Designing a nanobody against a Streptomyces LuxR-related regulator

The target is a LuxR C-terminal-related transcriptional regulator from an unclassified Streptomyces.

Target sequence, possibly a single domain: MTEQRCCEFCGAPTRPGPALAEAVANVHKALGEAQDALEAQEQLIQDLRAAAKPPLSEEGLAARAALDLLTARERQILVLISQGNSNRRVAKALGISEKTVKNHLSAVFTKAGVSDRTQAVVLGIRGGIVSLG

Starting nanobody, numbered sequentially along the chain: QVQLQESGGGLVQAGGSLRLSCAASGITLGRTVVAWYRQTPGKQRERIAIITHYGWTDYVDSVKGRFTISRDDAKNTMYLQMNSLIPEDTAVYYCNLIKFGVLSFTDFWGRGTQVTVSS

Computed backbone of the complex, before any changes:
């Protein structure tokens, strides 16, 4: 055990013991690992955005073909969610209910074969209907 | 290494049927989107049928009612049943598979199989 100072009034230790110091170090390591993971995820998103372009070639053909299955309203909603809008903000922008937005998103997921909003946005980028701006 | 291999093409008389198969290796169908495309010389490749892992299907009007896409995830194989074939169906047919990862999109293509419908 390292040398400890105590409160002269109560006698309680004023510095952490070795077990507390180890726990603090473990928390710092976990936070650092979480931050590294977030930075890696952000880099992947930026790389994807930098690579995304409106395709007029066979590159991106499958993504464009999948997006052609969507109705005009479904594409509008996909573009809005890709801009970071919540379902509530999308509903307000389009003058419809949040329930209606959720129903359109469910149709997008089913038709495009995506499992969540992130996959839908990735598809929109690769198919050229989601611009990075 | 992901590979898609089409089979089942060939020469058939008008009104006949063919069943195309596409076997996947190095990847499981799972949560993928599967489609069939075709291409004639001098034209762009056209998606003619699609099936999602939710089971949702769609077809272009020119093949609707005559062609049926299906998938057998246990055999890692997708199919296109082509009935009532007409000379206009003559093309190279490609299978296509889309896989979504965590922030990624990857698509794979087969090498194609020739279908020729004689009048």
């Amino acid at each position: 055990m390292t040398e400890q100072r105590c409160c002269e009034f109560c006698g309680a230790p004023t510095r952490p013991g070795p077990a507390l110091a180890e726990a603090v170090a473990n928390v710092h390591k976990a936070l650092g690992e979480a931050q590294d993971a977030l930075e890696a995820q952000e880099q992947l998103i930026q790389d994807l955005r930098a690579a995304a372009k409106p395709p007029l070639s066979e590159e991106g053909l499958a993504a464009r073909a999948a997006l052609d299955l969507l109705t005009a309203r479904e594409r509008q909603i996909l573009v809005l969610i890709s801009q970071g809008n919540s379902n509530r903000r999308v509903a307000k922008a389009l003058g419809i209910s949040e329930k209606t937005v959720k129903n359109h998103l469910s149709a997008v997921f089913t038709k495009a074969g995506v499992s969540d909003r992130t996959q839908a946005v990735v598809l929109g980028i690769r198919g050229g209907i989601v611009s990075l701006g | 290494q992901v590979q898609l291999q089409e089979s089942g093409g060939g020469l058939v008389q008008a009104g006949g049927s063919l069943r195309l198969s596409c076997a996947a290796s190095g990847i499981t169908l799972g949560r993928t989107v599967v489609a069939w495309y075709r291409q004639t010389p001098g034209k762009q490749r056209e998606r003619i049928a699609i099936i999602t892992h939710y089971g949702w299907t769609d077809y272009v009007d020119s093949v609707k009612g005559r062609f049926t896409i299906s998938r057998d995830d246990a055999k890692n194989t997708m199919y296109l049943q082509m009935n009532s074939l007409i000379p206009e169906d003559t093309a190279v047919y490609y299978c296509n598979l889309i896989k979504f990862g965590v922030l990624s999109f990857t698509d794979f293509w087969g090498r194609g199989t020739q279908v020729t419908v004689s009048s």

The structures and outcomes described here are computed predictions, and none has been measured in an experiment.

1. Problem: The first design swaps F to Y at position 100, in the binder's CDR3 loop, where F100 rests against target V114, Q119 and L123. How does it stack up against the baseline, for now the starting nanobody? Solution: Far behind in predicted binding, so the swap is dropped. No reliable bound arrangement emerges. The added hydroxyl may be hard to accommodate in this version of the interface.

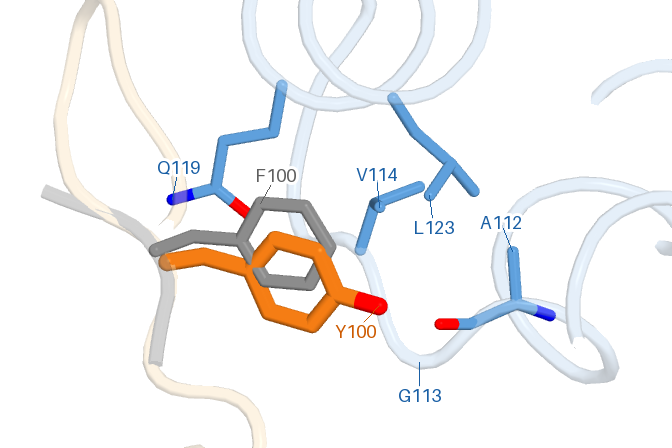
F to Y at position 100, overlaid on the baseline pose, with the old side chain gray, the new one orange and target A112, G113, V114, Q119 and L123 blue. Throughout, dashed lines are the polar contacts of just the one model drawn; the text goes by what most predictions agree on, which may be fewer bonds.

2. Problem: Binder S104, in CDR3, only grazes target V122. What does swapping S to L at position 104 do to the interaction? Solution: It is predicted to loosen it greatly, and the baseline stands. The binder has no dependable placement. Leucine may crowd the site or alter the loop's shape, though no contacts confirm either.

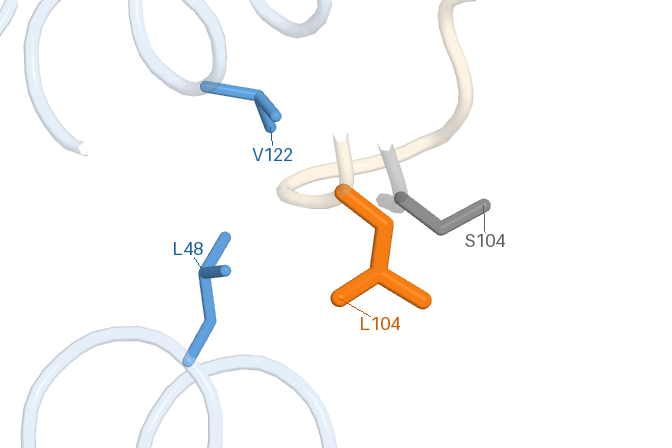
S to L at position 104, overlaid on the baseline pose beside target L48 and V122.

3. Problem: This design swaps V to F at position 33 (CDR1), T to S at position 52 (CDR2) and D to E at position 107 (CDR3). Binder V33 and T52 touch target G113, T52 also hydrogen-bonds to the backbone of target T110, and D107 meets target A62. Do the swaps affect binding? Solution: They seem to: predicted binding weakens sharply, and none is kept. With no credible complex, the cause stays open. Phenylalanine could be too bulky so near the target's backbone, but any of the three may contribute.

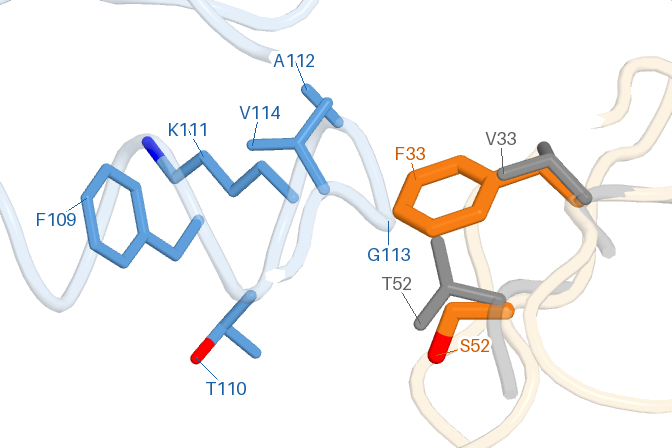
V to F at position 33 and T to S at position 52, overlaid on the baseline pose beside target F109 through V114.

4. Problem: Binder I98, in CDR3, lies against target A62. If we swap I to W at position 98, should we expect improvement? Solution: No, expect a steep decline, so I98 stays. The variant cannot be placed with confidence. Tryptophan's double ring probably needs more room than this face of the target helix offers.

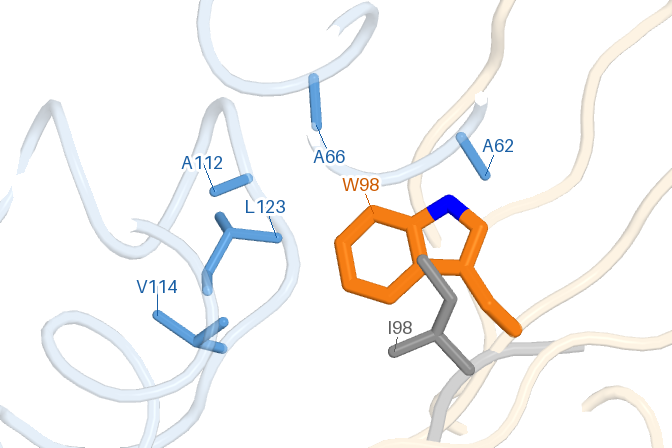
I to W at position 98, with target A62, A66, A112, V114 and L123.

5. Problem: Binder R31, in CDR1, hydrogen-bonds to target S115. Binder Y54, in CDR2, covers target F109, T110 and G113 and hydrogen-bonds to the backbone of V114. Is swapping R to S at position 31 along with Y to S at position 54 an upgrade? Solution: No, a large predicted downgrade, and both are discarded. No clear binding mode remains. Serine is probably too short to replace either side chain, though the two losses cannot be separated here.

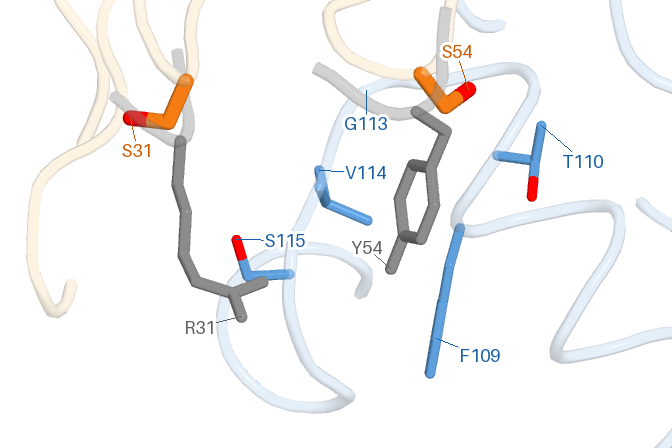
Y to S at position 54 and R to S at position 31, with target F109, T110, G113, V114 and S115.

6. Problem: Binder F100 still sits against target V114, Q119 and L123. With a swap of F to Q at position 100, would the complex be more or less stable? Solution: Much less stable, by prediction, and the baseline is unchanged. The bound geometry becomes uncertain. Flexible, polar glutamine is likely a poor substitute for an aromatic ring on this largely nonpolar patch.

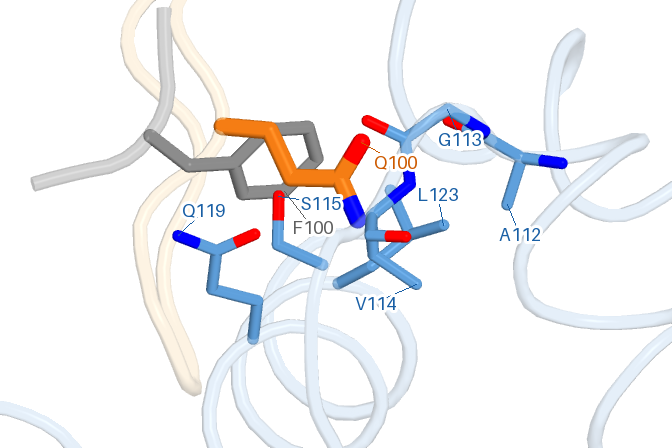
F to Q at position 100, overlaid on the baseline pose near target V114, Q119 and L123.

7. Problem: Two CDR2 swaps come together, H to Q at position 53 and D to N at position 58. Binder H53 touches target G113 and hydrogen-bonds to its backbone, while D58 lies against target L69. How does this design compare with the baseline? Solution: Ahead in predicted binding, and it becomes the baseline. Q53 and N58 keep the same contacts. Elsewhere, binder R45 gains a salt bridge to target E58, Y54 settles against target V114, and D107 eases away from target A62. Removing a charge beside a leucine may help, but neither swap is tested alone.

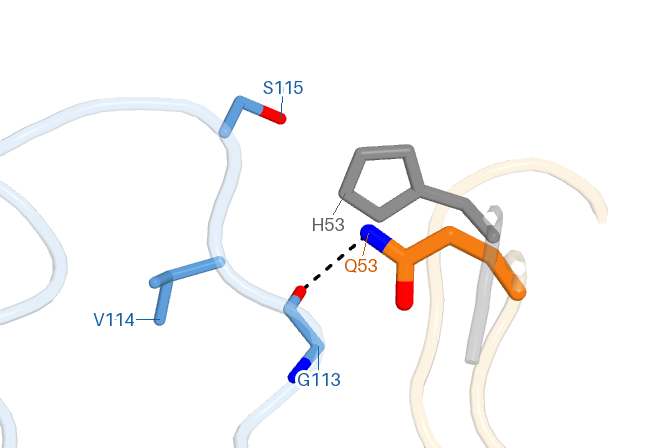
H to Q at position 53, with target G113, V114 and S115.

8. Problem: This design swaps T to A at position 32, F to Y at position 100 and F to L at position 105. Binder T32, in CDR1, has no lasting target contact. In CDR3, F100 meets target V114, Q119 and L123, and F105 meets target A63, L123 and R126. What happens to the interaction? Solution: It is predicted to tighten, and all three swaps enter the baseline. Y100 hydrogen-bonds to the backbone of target A112 and still touches V114 and Q119. L105 retains target L123 and R126, while A32 has no steady partner. The same tyrosine fares badly in design 1, so its effect apparently depends on the other swaps made here or inherited from design 7.

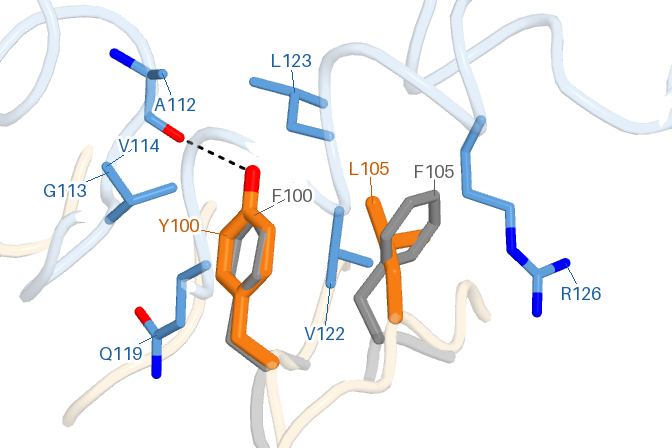
F to Y at position 100 and F to L at position 105, near target A112, V114, Q119, L123 and R126.

9. Problem: Binder W56, in CDR2, spans target L69, T110 and K111, and I98 touches target A62. Does swapping W to T at position 56 along with I to R at position 98 affect binding? Solution: It seems to: modelled binding weakens greatly, and neither swap is kept. No trustworthy complex emerges. Losing a broad ring and pushing a long, charged side chain toward an alanine are both plausible causes.

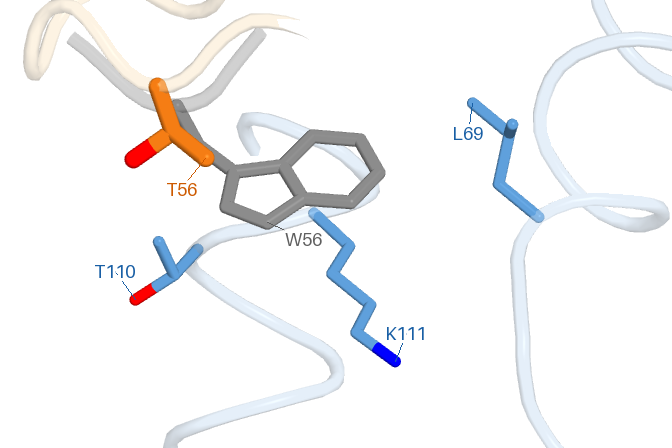
W to T at position 56, overlaid on the baseline pose beside target L69, T110 and K111.

10. Problem: Suppose we swap only W to S at position 56, replacing the ring that meets target L69, T110 and K111. Should we expect the binder to improve? Solution: No, expect a large decline, so W56 remains. The binder finds no convincing position. This single swap shows that the site matters in the predictions, probably because serine cannot span those three target residues.

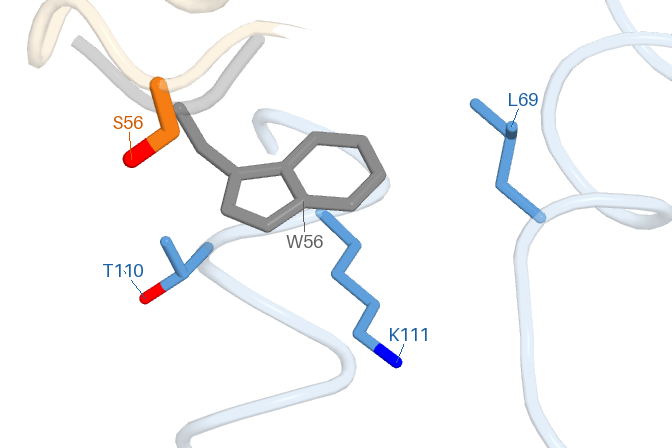
W to S at position 56, overlaid on the baseline pose beside target L69, T110 and K111.

11. Problem: Binder Y54 now contacts target F109, T110, G113 and V114, with a hydrogen bond to the V114 backbone. Is Y to D at position 54 an upgrade? Solution: No, a severe predicted downgrade, and Y54 stays. The bound arrangement is unresolved. Aspartate removes the ring and adds a charge that would be costly to bury. Together with design 5, this suggests that the site needs tyrosine's surface and reach.

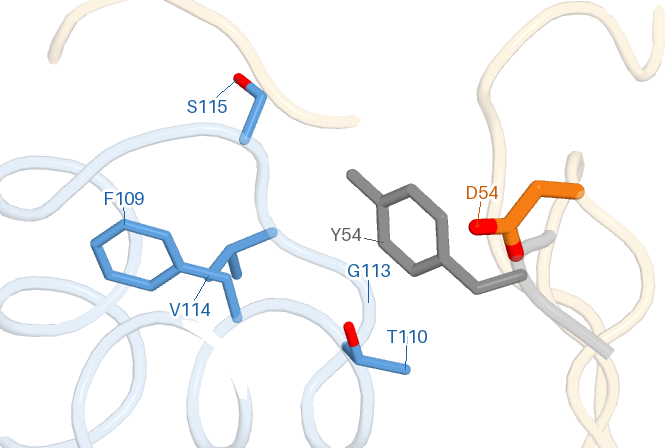
Y to D at position 54, with target F109, T110, G113, V114 and S115.

12. Problem: This design swaps W to Y at position 56 and Y to F at position 100. Binder W56 touches target L69, T110 and K111, while Y100 meets target V114 and Q119 and hydrogen-bonds to the A112 backbone. Would the complex be more or less stable? Solution: About equally stable, as computed, so the baseline is retained. Y56 keeps target T110 and K111 but loses L69. F100 trades the hydrogen bond for contact with target L123, and binder T52 loses touch with target K111. Both sites seem to tolerate a related aromatic ring here, although opposing effects could cancel.

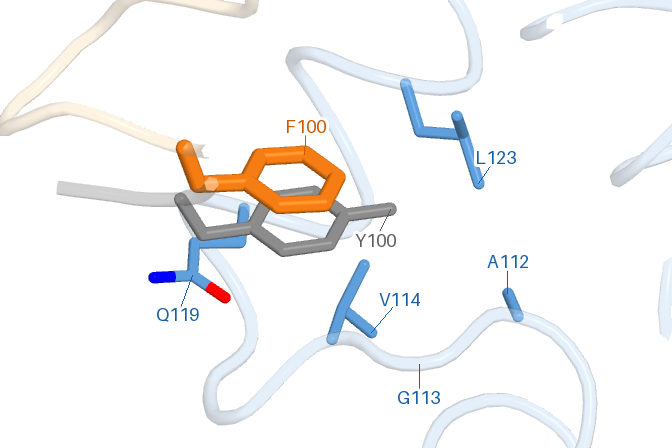
Y to F at position 100, with target A112, G113, V114, Q119 and L123.

13. Problem: Here N to L at position 96 accompanies Y to F at position 100. Binder N96, in CDR3, only brushes target A62, while Y100 engages target A112, V114 and Q119. How does the design stack up against the baseline? Solution: Far behind in predicted binding, and both swaps are dropped. There is no reliable structure to explain why. Since F100 is tolerated in design 12, suspicion falls on L96, which might disturb the base of the loop, but that swap is not isolated.

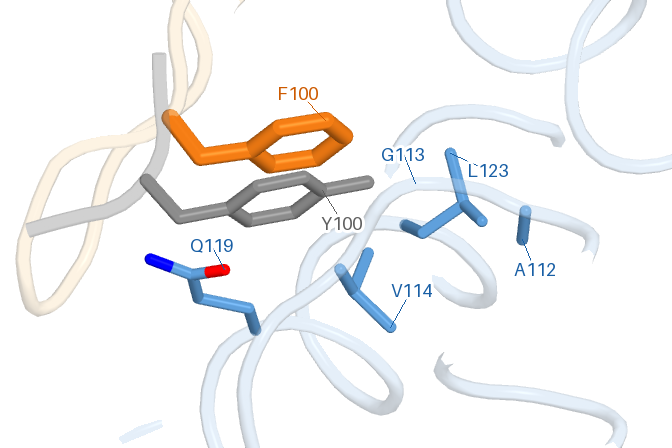
Y to F at position 100, shown among target A112, G113, V114, Q119 and L123.

14. Problem: Binder D107, in CDR3, now makes only glancing contact with target A62. What does D to N at position 107 do to the interaction? Solution: It is predicted to tighten it, and the swap joins the baseline. N107 hydrogen-bonds to target E58 and rests against A62. The backbone of binder L103 gains a hydrogen bond to target R126, and L105 gains both packing and a backbone hydrogen bond with target E59. In exchange, binder Y37 and R45 leave target L61, and L103 leaves target L44. Removing a negative charge probably eases repulsion from the target's E58 and E59, letting the loop settle.

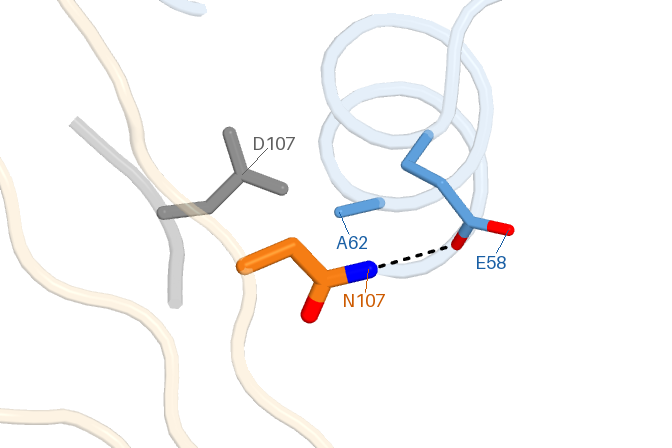
D to N at position 107, with target E58 and A62.

15. Problem: This design swaps G to D at position 101, L to F at position 103 and N to R at position 107, all in CDR3. Binder G101 skims target Q119. L103 touches target L48 and makes a backbone hydrogen bond to R126, while N107 bonds to target E58 and touches A62. Do the swaps affect binding? Solution: They seem to: computed binding falls steeply, and none is kept. No well-defined complex results. Arginine might suit the nearby glutamates, but all three side chains grow and glycine's flexibility is lost, so crowding or loop strain is plausible.

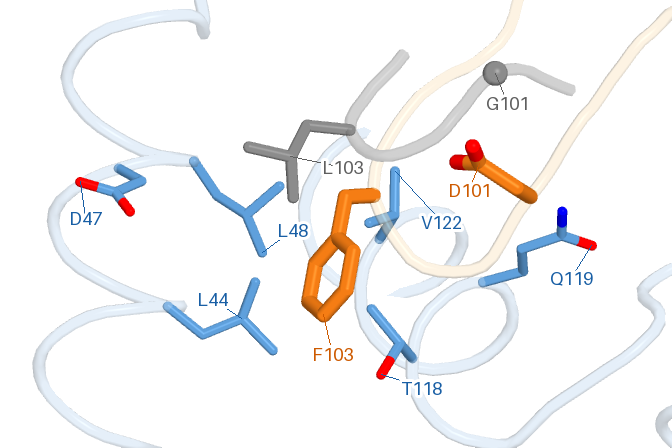
L to F at position 103 and G to D at position 101, overlaid on the baseline pose near target L44, D47, L48, T118, Q119 and V122.

The best overall is design 14, which differs from the start by carrying A32, Q53, N58, Y100, L105 and N107. It is predicted to bind far better than the starting nanobody, with moderate confidence in the modelled interface.

Final sequence: QVQLQESGGGLVQAGGSLRLSCAASGITLGRAVVAWYRQTPGKQRERIAIITQYGWTNYVDSVKGRFTISRDDAKNTMYLQMNSLIPEDTAVYYCNLIKYGVLSLTNFWGRGTQVTVSS

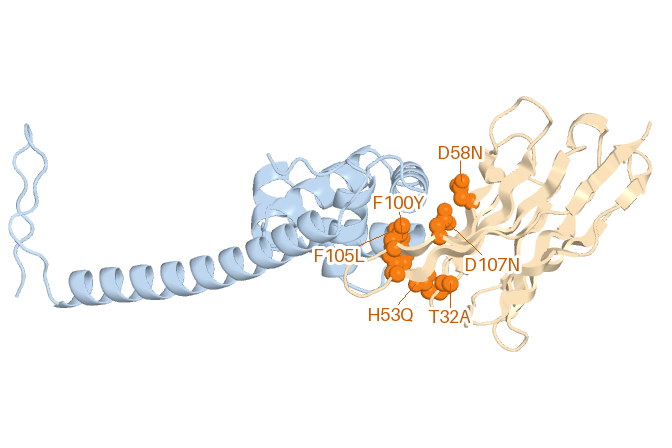
The whole final complex, with the target pale blue, the binder pale orange and side chains that differ from the start as orange spheres.

The predictions favor a binder that sets aromatic rings against the target stretch from F109 to V114 and its surroundings. That means tyrosine at binder position 54, tryptophan or possibly tyrosine at 56, and phenylalanine or, in a suitable background, tyrosine at 100. Binder T52, Q53, Y54 and Y100 supply hydrogen bonds to the backbone of that stretch.

Along the target helix from E58 to L69, the predictions favor isoleucine at binder position 98 and neutral asparagine over aspartate at 107, the only gain traced to a single swap. Asparagine at 58 and leucine at 105 also fit, though each arrives with other changes.

They argue against small polar residues at binder positions 54 and 56, glutamine at 100, and added bulk at 98 or 104. Because tyrosine at 100 fares so differently between designs, they also favor judging each swap in the sequence that will carry it.